The target is 2-C-methyl-D-erythritol 4-phosphate cytidylyltransferase from cyanobacteria (Cyanophyceae), an enzyme of isoprenoid precursor synthesis.

Target sequence: MHVLIPAAGSGRRMEAGKNKLLIDLEGESLIYWTLKSVFSASLVSWVGIIGQPNDKKKLLNSVKKFSNEIEWINGGNTRQESVFNGLNSLPSNAEKVLIHDGARCLINPDLINKCALELEENDAVILATKVTDTIKIVDNEGYIQQTPNRQNLWAAQTPQGFLVKKLREAHEMAIEKNWKVTDDASLFEMLNWQVRIIEGNSSNIKITSPLDLQIAKLFLKDY

The starting design, a 64-residue minibinder: DPTLSDAELDALSARIRAAIADLRRRGDTEPVSVTFEGEESTLTFTVSLEGKLSDVSTRENPAR

Predicted structure:
Amino acid sequence: MHVLIPAAGSGRRMEAGKNKLLIDLEGESLIYWTLKSVFSASLVSWVGIIGQPNDKKKLLNSVKKFSNEIEWINGGNTRQESVFNGLNSLPSNAEKVLIHDGARCLINPDLINKCALELEENDAVILATKVTDTIKIVDNEGYIQQTPNRQNLWAAQTPQGFLVKKLREAHEMAIEKNWKVTDDASLFEMLNWQVRIIEGNSSNIKITSPLDLQIAKLFLKDY
Amino acid sequence: DPTLSDAELDALSARIRAAIADLRRRGDTEPVSVTFEGEESTLTFTVSLEGKLSDVSTRENPAR
């Protein structure tokens, strides 16, 4: 199974010279823990990191244990462009790909393998968790418009898995139609292509805040 | 952004160790739910006999 790890988008909006994936987490970089989990998945055979050229040395140095087992890919201006660059850098024999956010360092390797196996019967799969909070749809002025039925609401996570040919076609269509998305599954949805859900877990957080980092530290400690 | 203080993190780690010790003492194989109320945030998670954390959720505490 081939895995692409977007690592470019969040770093360019942070302090100069600071990619959040380089933040120290229990003596290693955040991205180190992500790669440790990804390489612990028995079905993973190829890993590409998609990052900004200015981050290449720092990111690869922070994961020296894995650096000879990963491919570096120069990212674009957005996560969407970076993923497309990754798709175009895959080996010619790659038929299936998982896209996994570099900031999701607590991913369970068993769930990575489960996504890989699901692609034997489905063209696309994502991890997702059931929404537990009541969700409100709000207008641009801050007034509540609607409370959707929570029973059908799921929060998307990564990995997101796809047939390479279909995901590449979806990205090409997005360029042609000028579609902007926040995840790859949205491209399939806009084409009326099916995406399967696998239930993930709430521990598979995306590190976006100082509290998230503190939570990740707790999960990585020996108890 | 809400955070936990170093003292709160130490207290939380001690709470996790106590939960694991209790599971081992009782011989219980089912994970236990733990709720930790910090000053700014409340954390809920599950602790297993092996010391694995799972099912984490957080909420910001109401302003005082």

The site lies at the target's C-terminal end. A largely hydrophobic helix presents Pro210, Leu211, Gln214, Ile215, Leu218 and Phe219, flanked by loop residues Ser202, Ser203 and Ile205 before it and Lys221, Asp222 and Tyr223 after it. All structures and binding outcomes here are computed rather than measured. Each trial is compared with the parent sequence, meaning the best design so far.

## Trial 1: positions 53 and 55

What does L53W/D55N do in the binder's third strand and the following loop? It is predicted to weaken binding. Leu53 rests against the target's Leu218 and Phe219, whereas Trp53 finds no lasting partner. Asp55's backbone hydrogen bond to target Ser203 also disappears, and Asn55 only grazes Ser202. New contacts from binder Leu9 and Arg24 do not compensate, and either edit could be responsible.

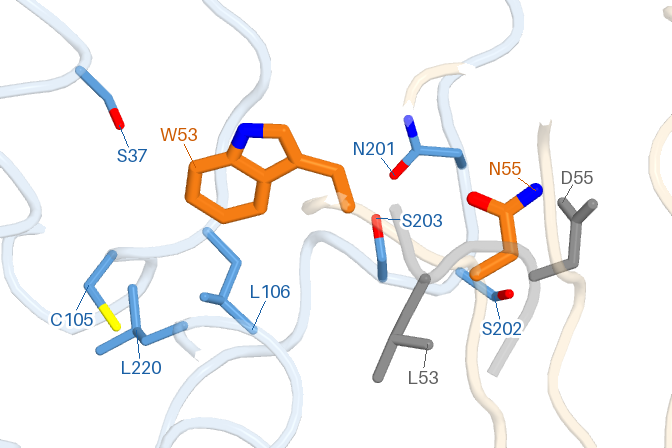
L53W/D55N, with old side chains in gray, new ones in orange, and target residues including Asn201, Ser202 and Ser203 in blue. These views use one predicted model apiece and draw its polar contacts as dashes; the text goes by what most predictions agree on, which may be fewer bonds.

## Trial 2: positions 4 and 53

How does L4Q/L53M fare, in the opening loop and third strand? It comes out far behind in the prediction. In the parent sequence, Leu4 makes a backbone hydrogen bond to target Gln214, and Leu53 covers Leu218 and Phe219. The variant cannot be placed reliably, so its contacts offer no way to divide the blame.

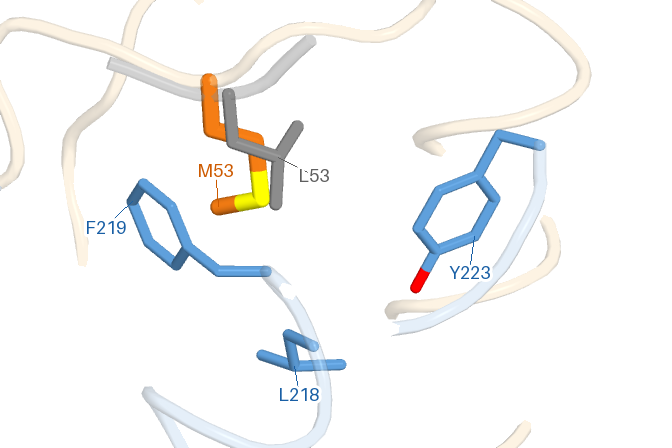
L53M overlaid on the parent sequence's pose, beside target Leu218, Phe219 and Tyr223.

## Trial 3: position 45

What follows from F45I in the second strand? It is expected to reduce affinity sharply. Phe45 has no persistent target contact, yet with isoleucine the binding arrangement becomes uncertain. The contacts do not explain this; perhaps the aromatic ring supports the binder's own core.

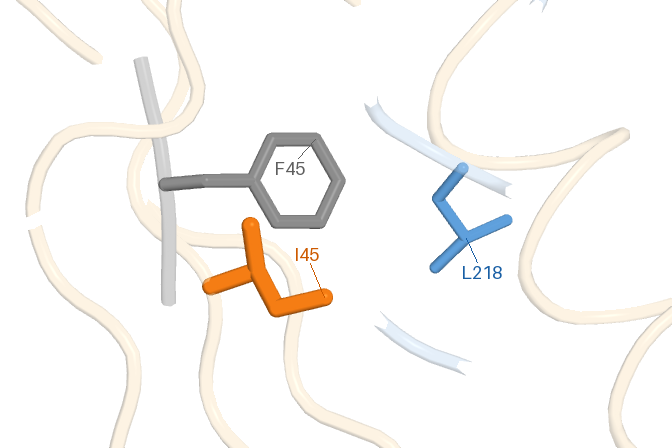
F45I with target Leu218.

## Trial 4: position 12

What happens with L12A in the binder's first helix? The edit is predicted to strengthen binding and is carried forward. Ala12 still meets target Leu218, while binder Leu9 gains Leu218 and Leu53 gains Tyr223. Asp1's packing against target Pro210 and Asp55's backbone bond to Ser203 are lost. The smaller side chain may let the two helices settle together differently.

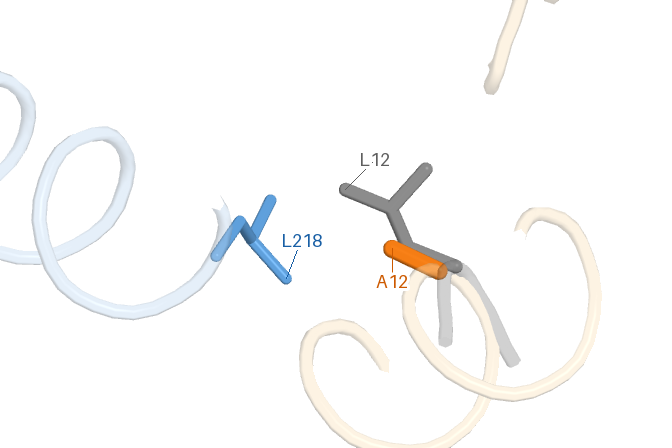
L12A with target Leu218.

## Trial 5: position 2

Does P2I matter in the opening loop? It is superior by the score and joins the parent sequence. Proline and isoleucine both merely brush target Leu211, so the contacts leave the gain unexplained. Releasing proline's backbone constraint is one possibility.

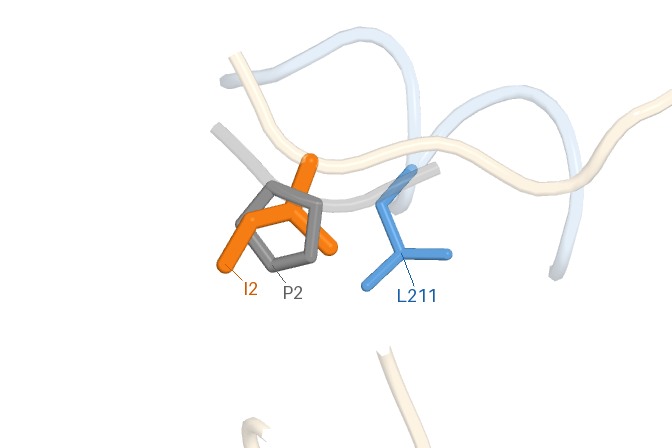
P2I with target Leu211.

## Trial 6: positions 1 and 58

What comes of D1W/T58F, at the binder's N-terminus and in its fourth strand? The pair is expected to hurt. Asp1 only skims target Arg13 and Pro210, while Trp1 lies against both and Ser209. Phe58 likewise presses on Leu211, which Thr58 hardly reaches. The added contact does not account for the setback, which may reflect the cost of fitting bulky rings here.

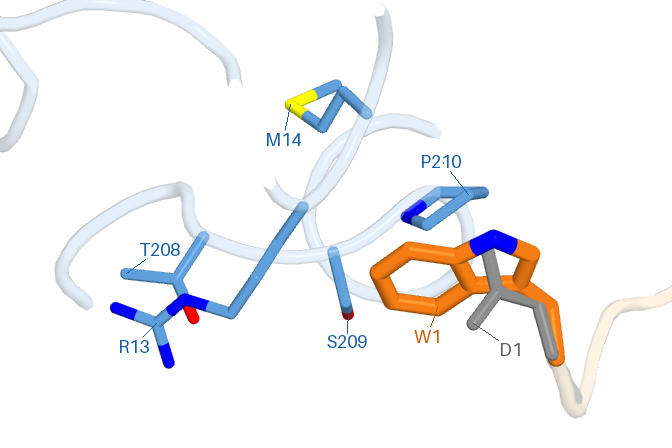
D1W with target residues including Arg13, Ser209 and Pro210.

## Trial 7: positions 13 and 41

How does the design respond to S13T/S41V, in the first helix and second strand? The pair is expected to enhance affinity, and both edits are kept. Thr13 sits against target Lys221 as Ser13 does. Val41 turns a glancing approach to target Leu211 into packing, which suits two hydrophobic side chains. That is a plausible source of the gain, though neither edit is tested alone.

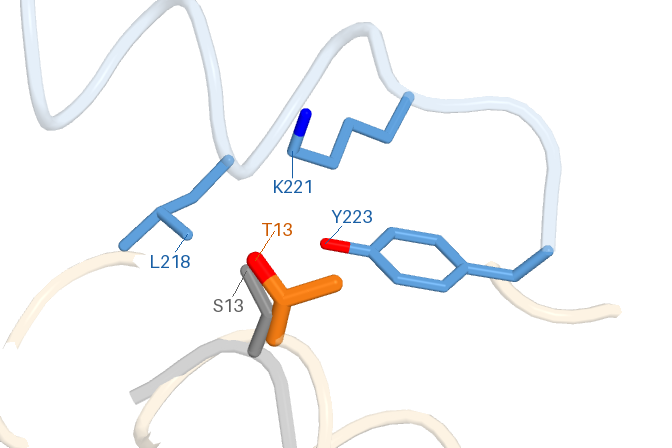
S13T with target Leu218, Lys221 and Tyr223.

## Trial 8: position 58

What does T58V change in the fourth strand? It comes out about level in the prediction, and Thr58 stays. The two similarly shaped side chains only graze target Leu211 and Ile215. Elsewhere, binder Phe45 gains Leu218 and Phe219, while Ile16 loses Leu218 and Val56 loses Ser203, shifts that may cancel.

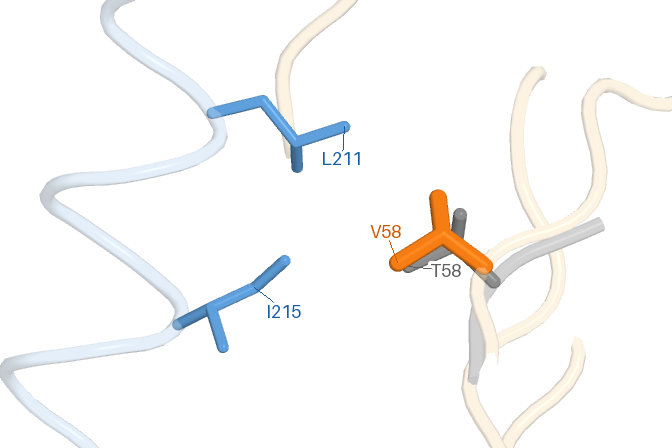
T58V with target Leu211 and Ile215.

## Trial 9: position 43

Where does L43V, in the second strand, leave the design? It is far inferior by the score. Leu43 nestles against target Ile215, and with valine no dependable complex emerges. Valine is still hydrophobic, but it is shorter and branches nearer the backbone, so it may not fill the same space.

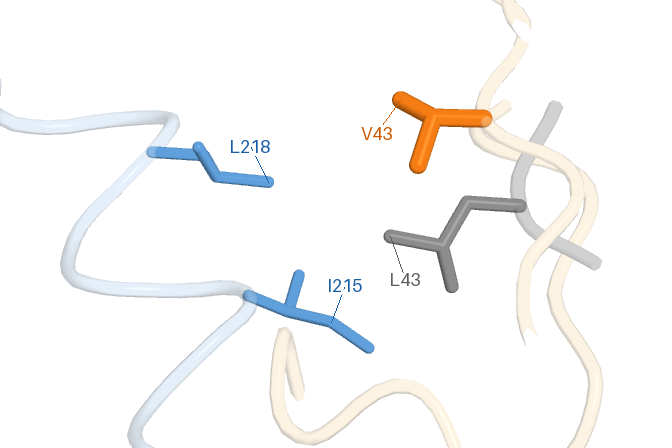
L43V overlaid on the parent sequence's pose, beside target Ile215 and Leu218.

## Trial 10: positions 16 and 53

What is the effect of I16A/L53K, in the first helix and third strand? It is predicted to weaken binding greatly. Ala16 gives up Ile16's contacts with target Leu218 and Tyr223. Lys53 retains Leu218 and Phe219 and hydrogen-bonds to the Lys221 backbone, but loses Tyr223, as do binder Arg17 and Ile20.

A new salt bridge from Arg17 to target Asp222 and added packing by binder Phe45 do not make up the difference. Uncovering the tyrosine is a likely cost, although it cannot be assigned to one edit.

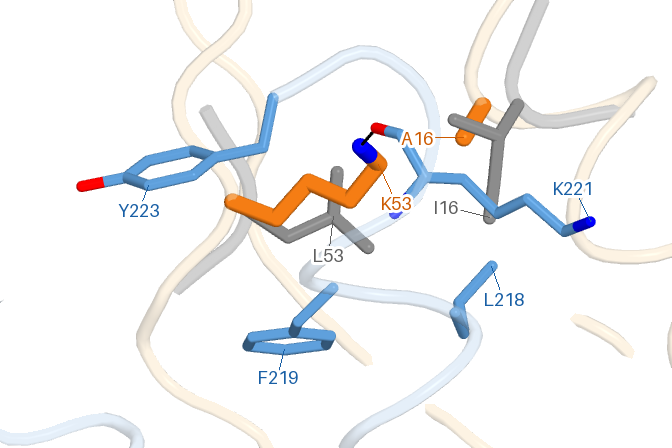
I16A/L53K with target Leu218, Phe219, Lys221 and Tyr223.

## Trial 11: position 51

How does G51Y play out in the third strand? It is expected to hurt badly. Gly51 lies just within reach of target Tyr223, and the variant has no trustworthy placement. There may be no room for a ring, or the binder's backbone may need glycine's flexibility.

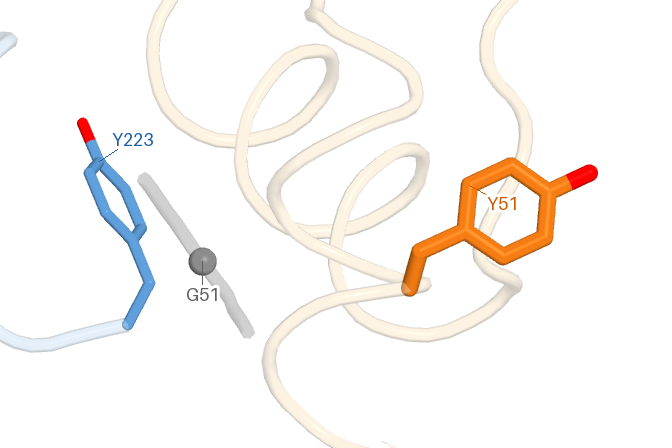
G51Y overlaid on the parent sequence's pose, beside target Tyr223.

## Trial 12: positions 2 and 56

What about the loop edits I2P/V56Q? Together they are expected to reduce affinity substantially. Val56 makes a backbone hydrogen bond to target Ser202 and leans on Ser203 and Phe219, while the variant's position is unresolved. Restoring Pro2 undoes an earlier gain, but previous designs dock with that proline. This casts suspicion on polar Gln56 beside the target's phenylalanine, without isolating it.

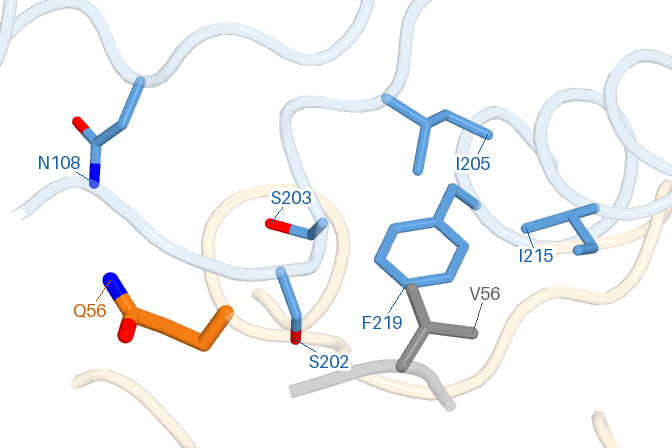
V56Q overlaid on the parent sequence's pose, with target residues including Ser202, Ser203 and Phe219.

## Trial 13: position 43

What does L43W bring to the second strand? It comes out far behind in the prediction. Trp43 reaches target Leu211, Gln214 and Leu218 as well as leucine's partner Ile215, but binder Ile16 and Leu53 both lose Leu218. The large ring may crowd them out. Taken with L43V, this suggests that the position needs a close match in size and shape.

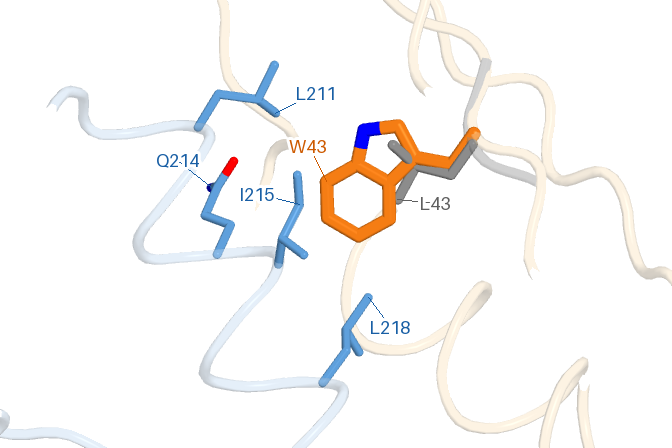
L43W with target Leu211, Gln214, Ile215 and Leu218.

## Trial 14: position 54

How does S54W in the third strand compare? It is markedly inferior by the score. Ser54 has only faint contact with target Ser203 and Phe219, and the tryptophan variant yields no convincing bound arrangement. Its bulk might disturb the neighbouring binder residues Leu53 and Val56.

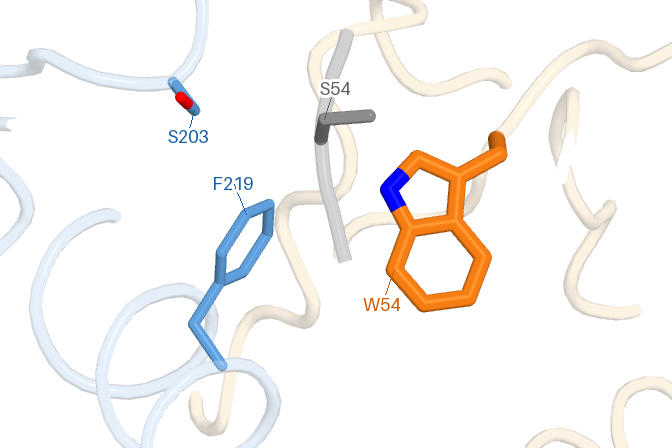
S54W overlaid on the parent sequence's pose, beside target Ser203 and Phe219.

## Trial 15: position 24

What results from R24Y in the first helix? It is predicted to weaken binding severely. Arg24 hydrogen-bonds to the backbone of target Tyr223, whereas the variant cannot be positioned with any certainty. Tyrosine probably cannot reproduce the way a long, flexible, positively charged side chain reaches a backbone oxygen.

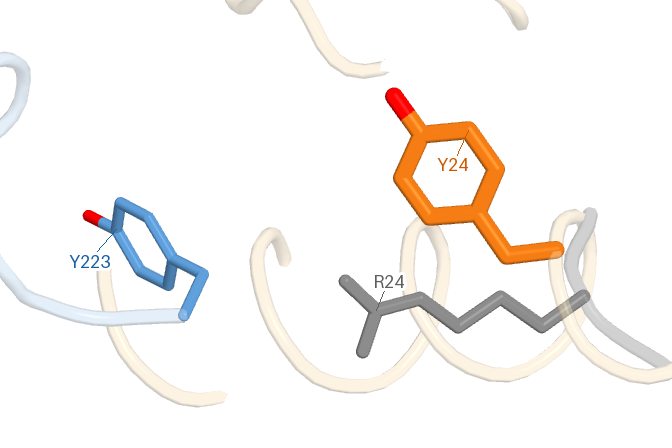
R24Y overlaid on the parent sequence's pose, beside target Tyr223.

## What the predictions favor

The best design in the series carries P2I/L12A/S13T/S41V. It comes out far ahead of the start in the prediction, with a confidently modelled interface.

Final sequence: DITLSDAELDAATARIRAAIADLRRRGDTEPVSVTFEGEEVTLTFTVSLEGKLSDVSTRENPAR

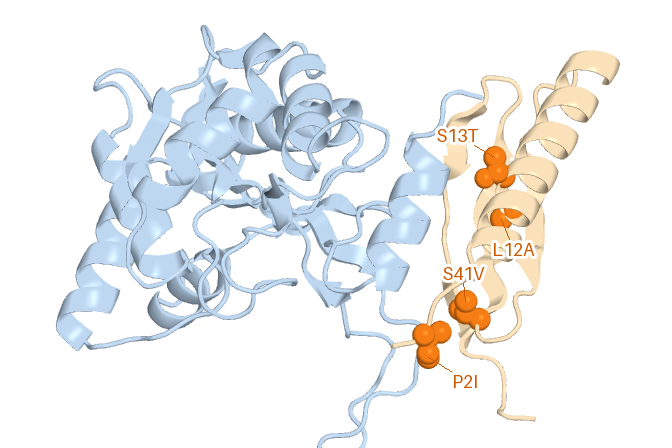
The final complex, with the target in pale blue, the binder in pale orange, and side chains that differ from the start as orange spheres.

The predictions favor a closely fitted aliphatic surface against the target's helix and Tyr223. On the binder's helix, Leu9, a small Ala12 and Ile16 meet target Leu218, while Ile16, Arg17 and Ile20 gather around Tyr223. From the binder's sheet and adjoining loop, Val41 meets Leu211, Leu43 meets Ile215, Leu53 spans Leu218, Phe219 and Tyr223, and Val56 meets Phe219.

Hydrogen bonds border this patch, running from the binder's backbone at Leu4 and Val56 to target Gln214 and Ser202, and from Arg24 to the Tyr223 backbone. Isoleucine is preferred to proline at binder position 2, and Thr13 and Val41 are favored as a pair.

The predictions disfavor shrinking or enlarging binder Leu43, placing large rings at positions 24, 51 or 54, and replacing Phe45 with isoleucine. Variants that alter Leu4, Ile16, Leu53 or Val56 also fall behind, though always alongside another edit. Extra contact alone is a poor guide here: the modelled interface does best with side chains that fit their space and preserve the packing around target Leu218 and Tyr223.